# Nanobody variants against a Streptococcus AAA family ATPase

Target, an AAA family ATPase from Streptococcus: MKIQLIGYAGAGKSTLAKKLARYYQIPFCHLDNIQFLPNWKSQSAENFNKILDLFLNNHDSWVIDGNYSKYHFNRRLEEADCIIFMNFPAYLSFFRVLKRYLRYRGHSRPDMAEGCLEKLDWEFIWRILYRGRNKKKRTIFEKICKDYSSKMVILKNQKEIDDFLKQQKIAES

Starting nanobody, numbered sequentially along its chain: QLQLVESGGGLVQAGGSMRLSCAASRNSPIQLWGWHRQAPGKQRELVAKIQVKNTEYADSVKGRFTISRDNTKNTVYLQMNSLKVEDTAVYYCAAIQLLRGGQYWGQGTQVTVSS

A model of the two together, with the target as the first chain:
Amino acid sequence: MKIQLIGYAGAGKSTLAKKLARYYQIPFCHLDNIQFLPNWKSQSAENFNKILDLFLNNHDSWVIDGNYSKYHFNRRLEEADCIIFMNFPAYLSFFRVLKRYLRYRGHSRPDMAEGCLEKLDWEFIWRILYRGRNKKKRTIFEKICKDYSSKMVILKNQKEIDDFLKQQKIAES
Amino acid sequence: QLQLVESGGGLVQAGGSMRLSCAASRNSPIQLWGWHRQAPGKQRELVAKIQVKNTEYADSVKGRFTISRDNTKNTVYLQMNSLKVEDTAVYYCAAIQLLRGGQYWGQGTQVTVSS
């Protein structure tokens, strides 16, 4: 079982990815943990590729959280049994980011790189409202939606996430 | 293993209607149902998909085809209205089941639309 989560920033990909990995008892890879070293230093592209390649080679099942289209993206999309696209409207992403900022101000989030503080609140907001949803990013997601539509689940709000998770719990009961 | 059993194909005149059904052999949750088709000499294409409630359709069938699911029967349906000769293809049911599996396919059912 291989699940790739993609989507816009502030959509709650990490929370859903962790729930799925725990529920199915399969390895979890949060790509932000590879990219960001302590104090928000960036991982080198070479080391990112090596770490991700090792993970992909050593696991027959996984949940991967993160876009990072420069790093084994075609491989991750092809190998995935399901692609989950978190396509939240910008206003919902904004309110989720604001709520998280107020909750975790000055502390690391569980889904952030180890040793990092929640310092990205302004950069994160700016990314959501301006860079994270630019035409280039939207075009990439539109292409993925066309190319992989047969194995893509699109979640647009919290209710759709909850309904998706509830359906799986019904099967277990 | 999950088995998908398709039914409802056949011959129909242009402008007519047809309903395809696909039943899963196990009462296990299916995260995504899809109908695909493959016309002679063409690649298999997605026609319609349904997750919990949200549906998506190929542009060529939008407004004419309707996908629905019945979780109590573990079945997906494709209602095809206003059929065109271009809709002639083998139609395949597909399911994504994440628990101990992945993607599953039916054997296909022929739909032929005569002018």

All structures and binding outcomes here are computed predictions, not laboratory measurements.

## L99G

What happens when leucine 99 in the binder's CDR3 becomes glycine?

Result: Predicted affinity rises, and this variant becomes the working design. L99 rested against target Y24, whereas glycine only grazes M1 and Y24. Binder L98 gains contact with target C82, while binder P29 eases off target Q168. A smaller, more flexible neighbour may help L98 settle in.

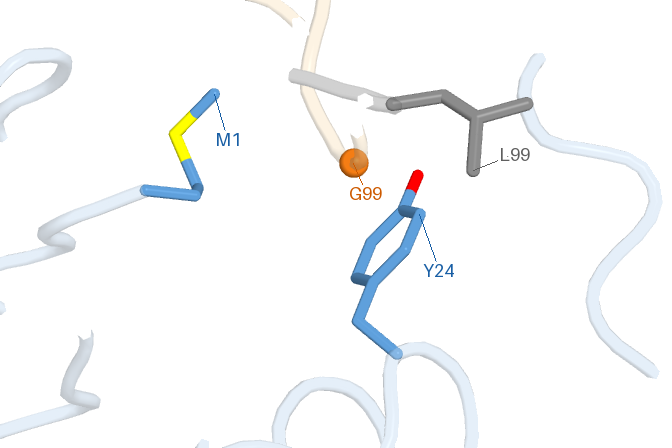
L99G, with the old side chain in gray, the new residue in orange and target M1 and Y24 in blue. In every panel, a dashed line is a polar contact in that particular model; the text counts only contacts that most of the models share.

## Q103R

How does arginine compare with glutamine at CDR3 position 103?

Result: Predicted binding is essentially unchanged, so Q103 stays. Glutamine only brushed target S150, while arginine hydrogen-bonds to its backbone and side chain. Binder H36 loses its packing against S150, which may cancel the gain.

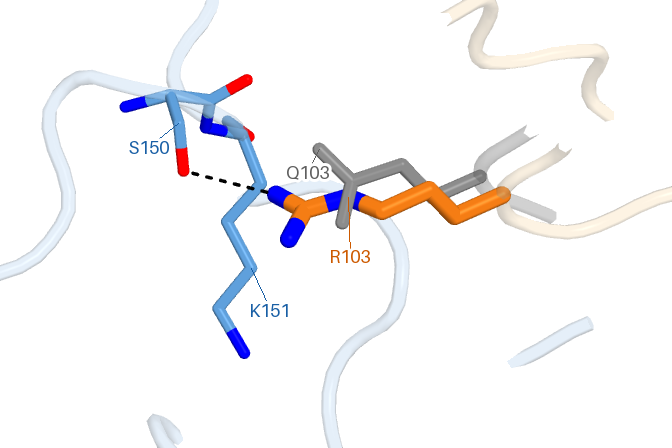
Q103R beside target S150 and K151.

## G99M

What does methionine do in place of the glycine at CDR3 position 99?

Result: The variant scores below the working design, which keeps G99. Methionine leans on target Y24, as leucine did. Both trail glycine, suggesting that a bulky side chain here costs more than this contact returns.

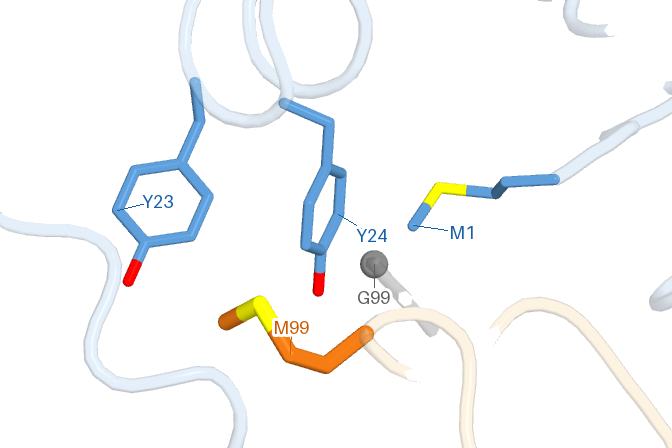
G99M near target M1, Y23 and Y24.

## Q51K

What follows when glutamine 51 in CDR2 becomes lysine?

Result: Predicted affinity falls sharply, and the change is dropped. Q51 hydrogen-bonds to the backbone of I154 in a target strand, but the lysine variant cannot be placed reliably on the target. Lysine's side chain cannot accept a hydrogen bond, which may be what this site requires.

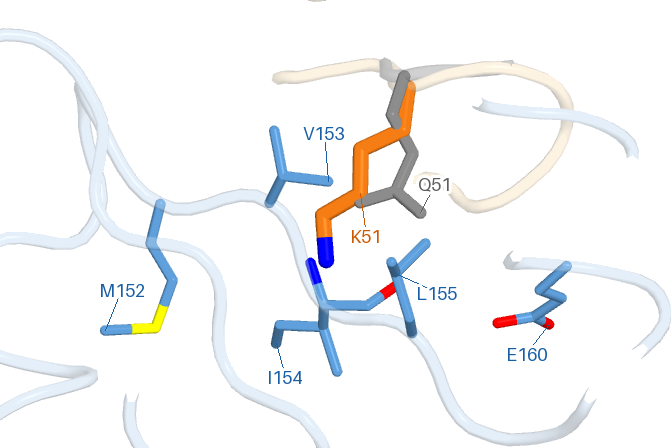
Q51K laid onto the earlier design's pose, with target M152, V153, I154, L155 and E160.

## Q51L

How does leucine fare at the same CDR2 position?

Result: It scores far below the working design, so Q51 remains. No dependable binding arrangement emerges. Leucine is close to glutamine in size but nonpolar, so losing the hydrogen bond to target I154 is a plausible cause.

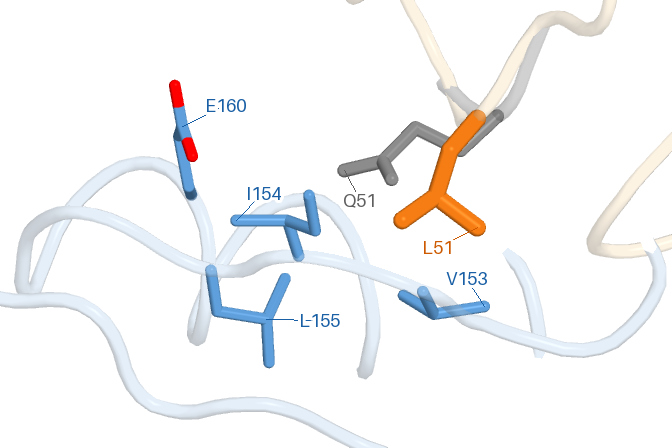
Q51L overlaid on the earlier design's pose, with target V153, I154, L155 and E160.

## G102A

What is the effect of adding a methyl group at CDR3 glycine 102?

Result: Predicted binding is reduced, and glycine is kept. G102 lightly touched target M1 and D81; alanine holds no lasting contact, although binder Q51 gains packing against target V153. These shifts explain little, but the loop may need glycine's backbone freedom.

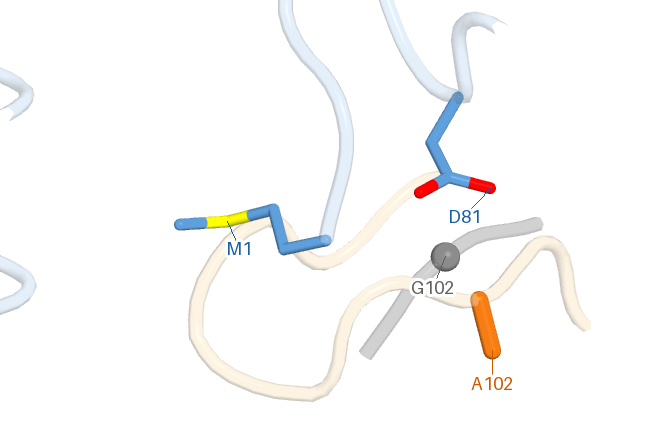
G102A with target M1 and D81.

## P29N

What if proline 29 in CDR1 becomes asparagine?

Result: The change is predicted to destabilize the complex and is left out. Proline skimmed target Q167 and Q168, while asparagine lies against A171. That contact may not make up for losing proline's restraint on the loop.

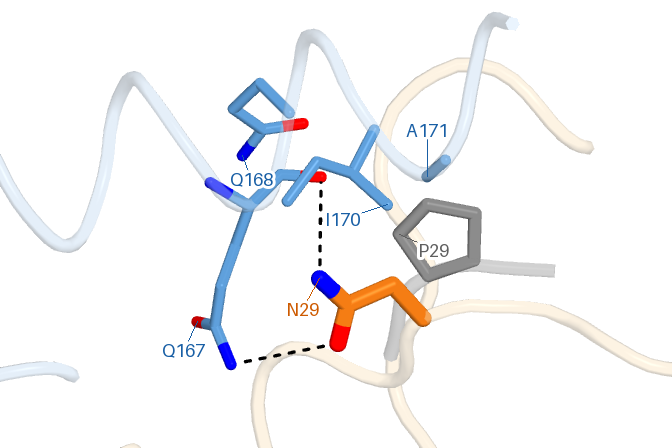
P29N near target Q167, Q168, I170 and A171.

## I96F

How does phenylalanine compare with isoleucine at CDR3 position 96?

Result: Predicted affinity is much lower, so I96 stays. Isoleucine fits against target C82 and K151, whereas the variant has no trustworthy placement. The rigid ring is probably too large for this space.

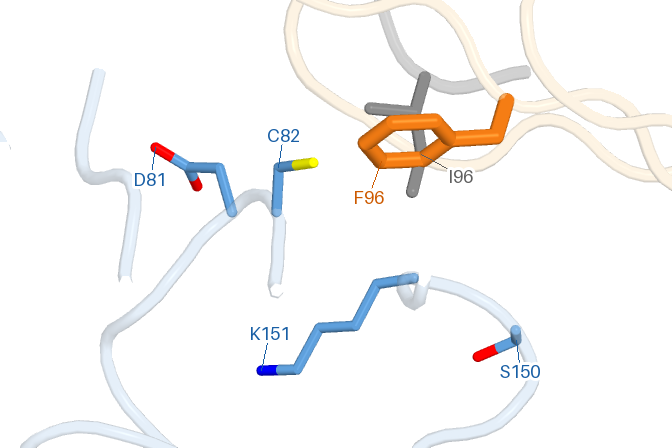
I96F with target D81, C82, S150 and K151.

## E56D

What comes of shortening CDR2 glutamate 56 to aspartate?

Result: The variant scores about level with the working design, which retains E56. Glutamate had only glancing contact with target S149 and I154, and aspartate just reaches S149. Elsewhere, binder P29 meets target A171, and binder Q31 loses its hydrogen bond to target Q168. Position 56 appears peripheral.

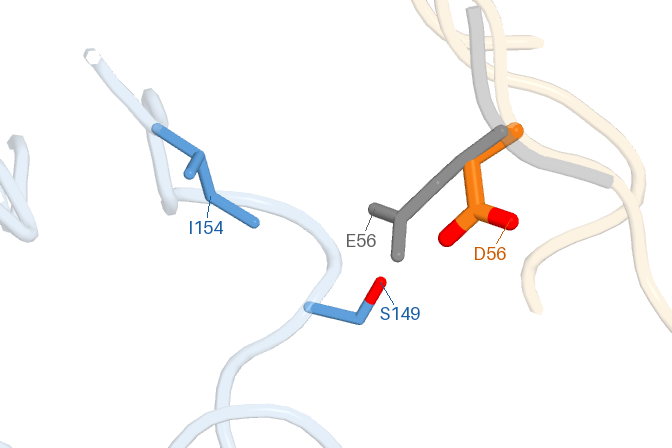
E56D near target S149 and I154.

## L98F

What happens when CDR3 leucine 98 becomes phenylalanine?

Result: Predicted affinity rises sharply, making this the working design. Leucine touched target M1, I3, Y24 and C82. Phenylalanine keeps these and also reaches L20, I84 and F164, apparently filling a hydrophobic pocket between the target's helices and strands more completely. Binder P29 and V52 also gain packing against target Q168 and F164, respectively.

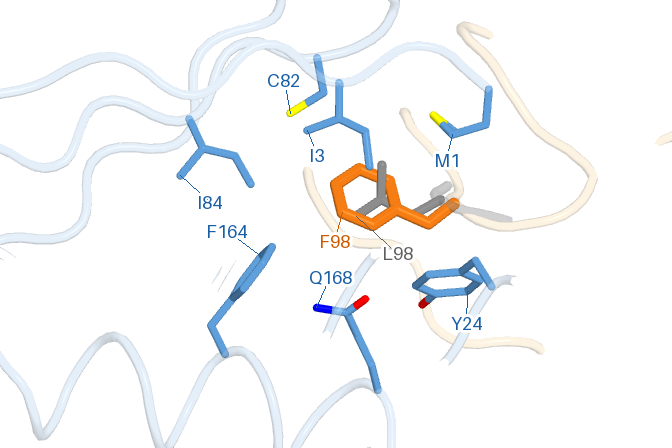
L98F among target M1, I3, Y24, C82, I84 and F164.

## F98I

How does isoleucine fare in place of binder F98?

Result: Predicted binding is greatly reduced, and F98 is retained. Isoleucine adds a hydrogen bond from its backbone to target Y24 but no longer reaches L20 or I84. Binder L32 also loses packing with target V153, as does binder V52 with target F164. Filling the pocket seems to matter more than the added bond.

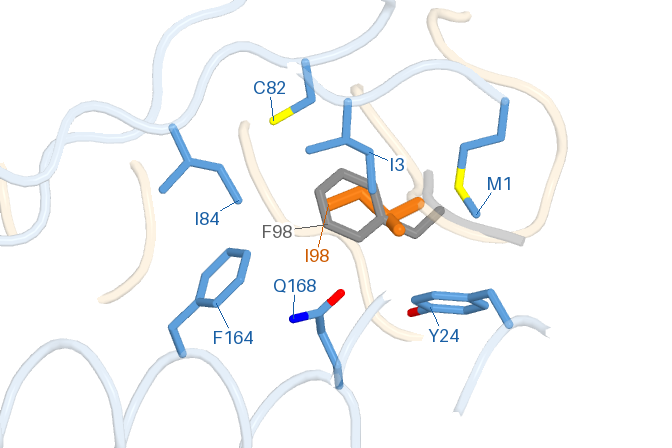
F98I among target M1, I3, Y24, C82, I84 and F164.

## I30V

What does trimming CDR1 isoleucine 30 to valine do?

Result: Predicted affinity holds about steady, and I30 stays. Either residue makes only faint contact with target Q167, so the extra carbon probably contributes little to the interface.

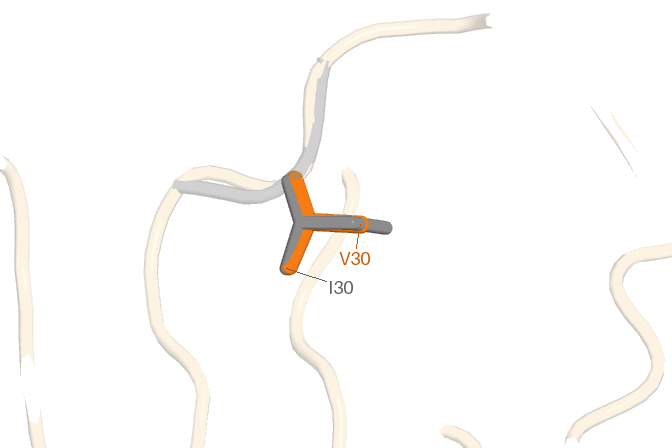
I30V, with no target residue close enough to be drawn.

## F98W

What if binder F98 becomes tryptophan?

Result: The variant scores far below the working design and is set aside. Its position on the target is uncertain, so its contacts cannot be read. The double ring may be too big for the pocket where phenylalanine meets target L20, I84 and F164.

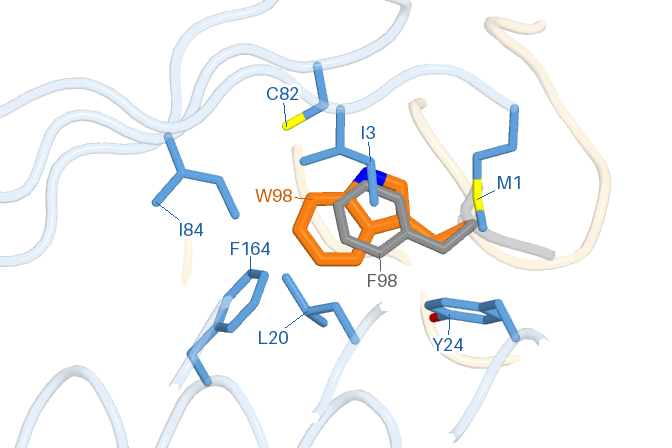
F98W with target M1, I3, L20, Y24, C82, I84 and F164.

## I96T

What is the effect of threonine at CDR3 position 96?

Result: Predicted affinity falls steeply, so isoleucine is kept. No reliable complex is modelled. Threonine is branched like isoleucine but smaller and polar, and probably cannot replace its packing against target K151, whose side chain has a long nonpolar stem.

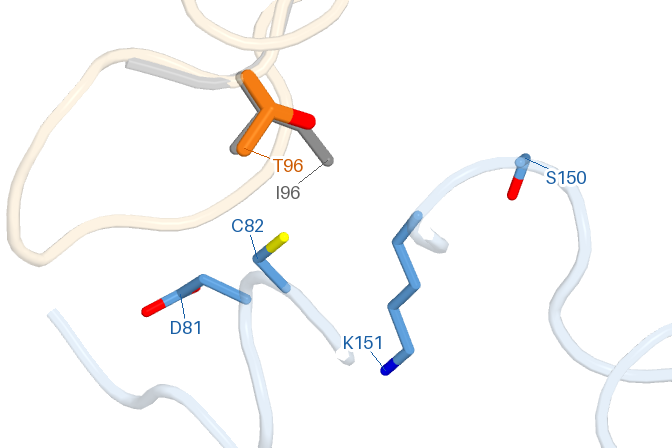
I96T laid onto the earlier design's pose, with target D81, C82, S150 and K151.

## Q97S

How does serine compare with glutamine at CDR3 position 97?

Result: Predicted binding is improved, and the change joins the working design. Both residues merely brush target M1, so the contacts do not explain the gain. A smaller side chain may suit the loop's shape between binder I96 and F98.

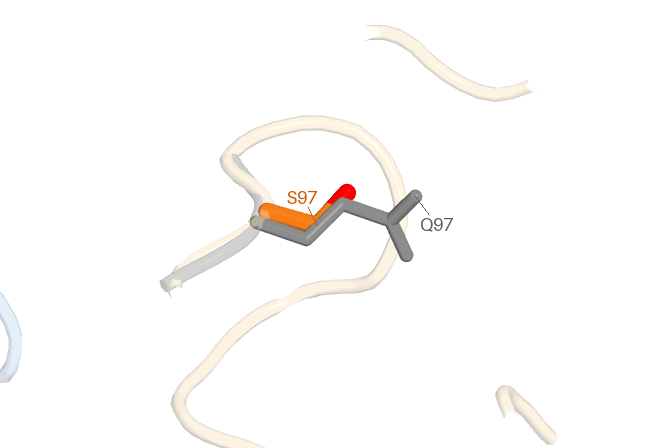
Q97S, with no target residue near enough to be shown.

## F98Y

What follows when binder F98 gains a hydroxyl and becomes tyrosine?

Result: The change is predicted to destabilize the complex severely, and F98 stays. The variant finds no convincing position on the target. Sitting as phenylalanine does would probably bury the hydroxyl among nonpolar target residues such as I3, L20 and I84, where it may lack both room and a hydrogen-bond partner.

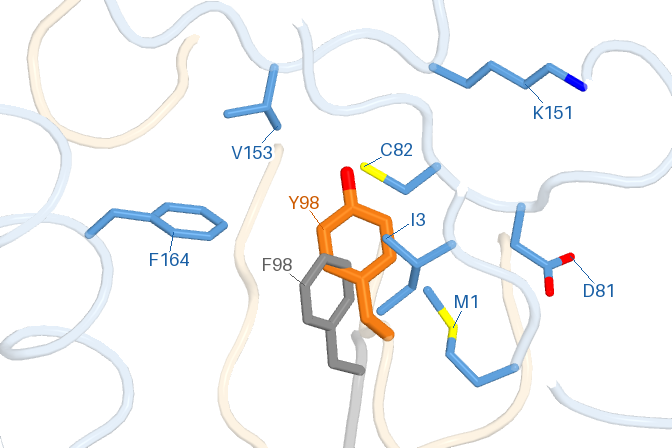
F98Y overlaid on the earlier design's pose, with target M1, I3, C82, V153 and F164.

## Q51D

What does aspartate do at CDR2 position 51?

Result: Predicted binding is roughly unchanged, so the working design keeps Q51. Aspartate preserves the hydrogen bond to the target's I154 backbone and adds packing against V153. Among other shifts, binder N54 also bonds to that backbone, while target Q167 gains a bond to binder I30's backbone and loses packing with binder V52. Unlike lysine and leucine, glutamine and aspartate both offer a side-chain oxygen as an acceptor, which may explain the pattern.

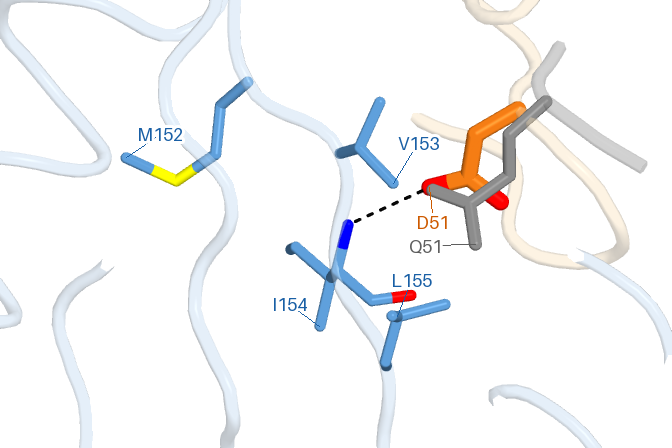
Q51D beside target M152, V153, I154 and L155.

## Q97S/L98F/L99G

The best design overall carries Q97S/L98F/L99G, all in CDR3. Its predicted affinity is far higher than the starting nanobody's, and its interface is modelled with confidence.

Final sequence: QLQLVESGGGLVQAGGSMRLSCAASRNSPIQLWGWHRQAPGKQRELVAKIQVKNTEYADSVKGRFTISRDNTKNTVYLQMNSLKVEDTAVYYCAAISFGRGGQYWGQGTQVTVSS

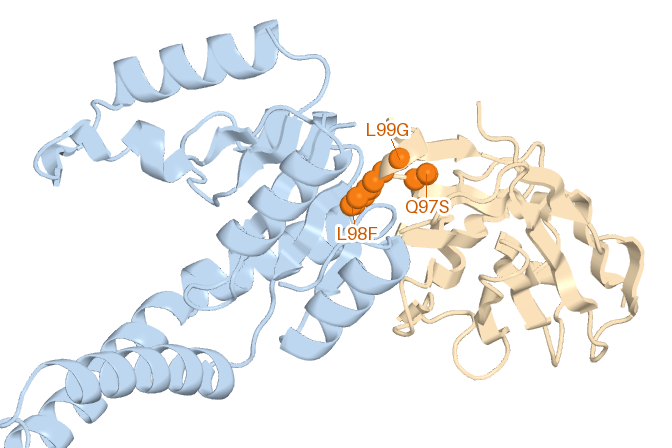
The whole complex, with the target in pale blue, the binder in pale orange and Q97S/L98F/L99G as orange spheres.

## What this target wants from a binder

The predictions favor phenylalanine at binder position 98, in the pocket formed by target M1, I3, L20, Y24, C82, I84 and F164. Leucine and isoleucine appear too small, tryptophan too large and tyrosine too polar or too long. At binder position 96, against target C82 and K151, they strongly favor isoleucine over phenylalanine or threonine.

Along the target's strand, binder position 51 does best with a hydrogen-bond acceptor for the I154 backbone: glutamine or aspartate rather than lysine or leucine. In the modelled complex, binder K49 also bonds to the backbone of target S149 and M152, and binder N54 to target E160. Binder Q31, L32, L46 and V52 add packing, though none of these supporting positions was varied.

Around the CDR3 anchors, the predictions favor small residues: serine at 97 and glycine at 99 and 102. They argue against adding bulk there, and against replacing P29 in CDR1 with asparagine.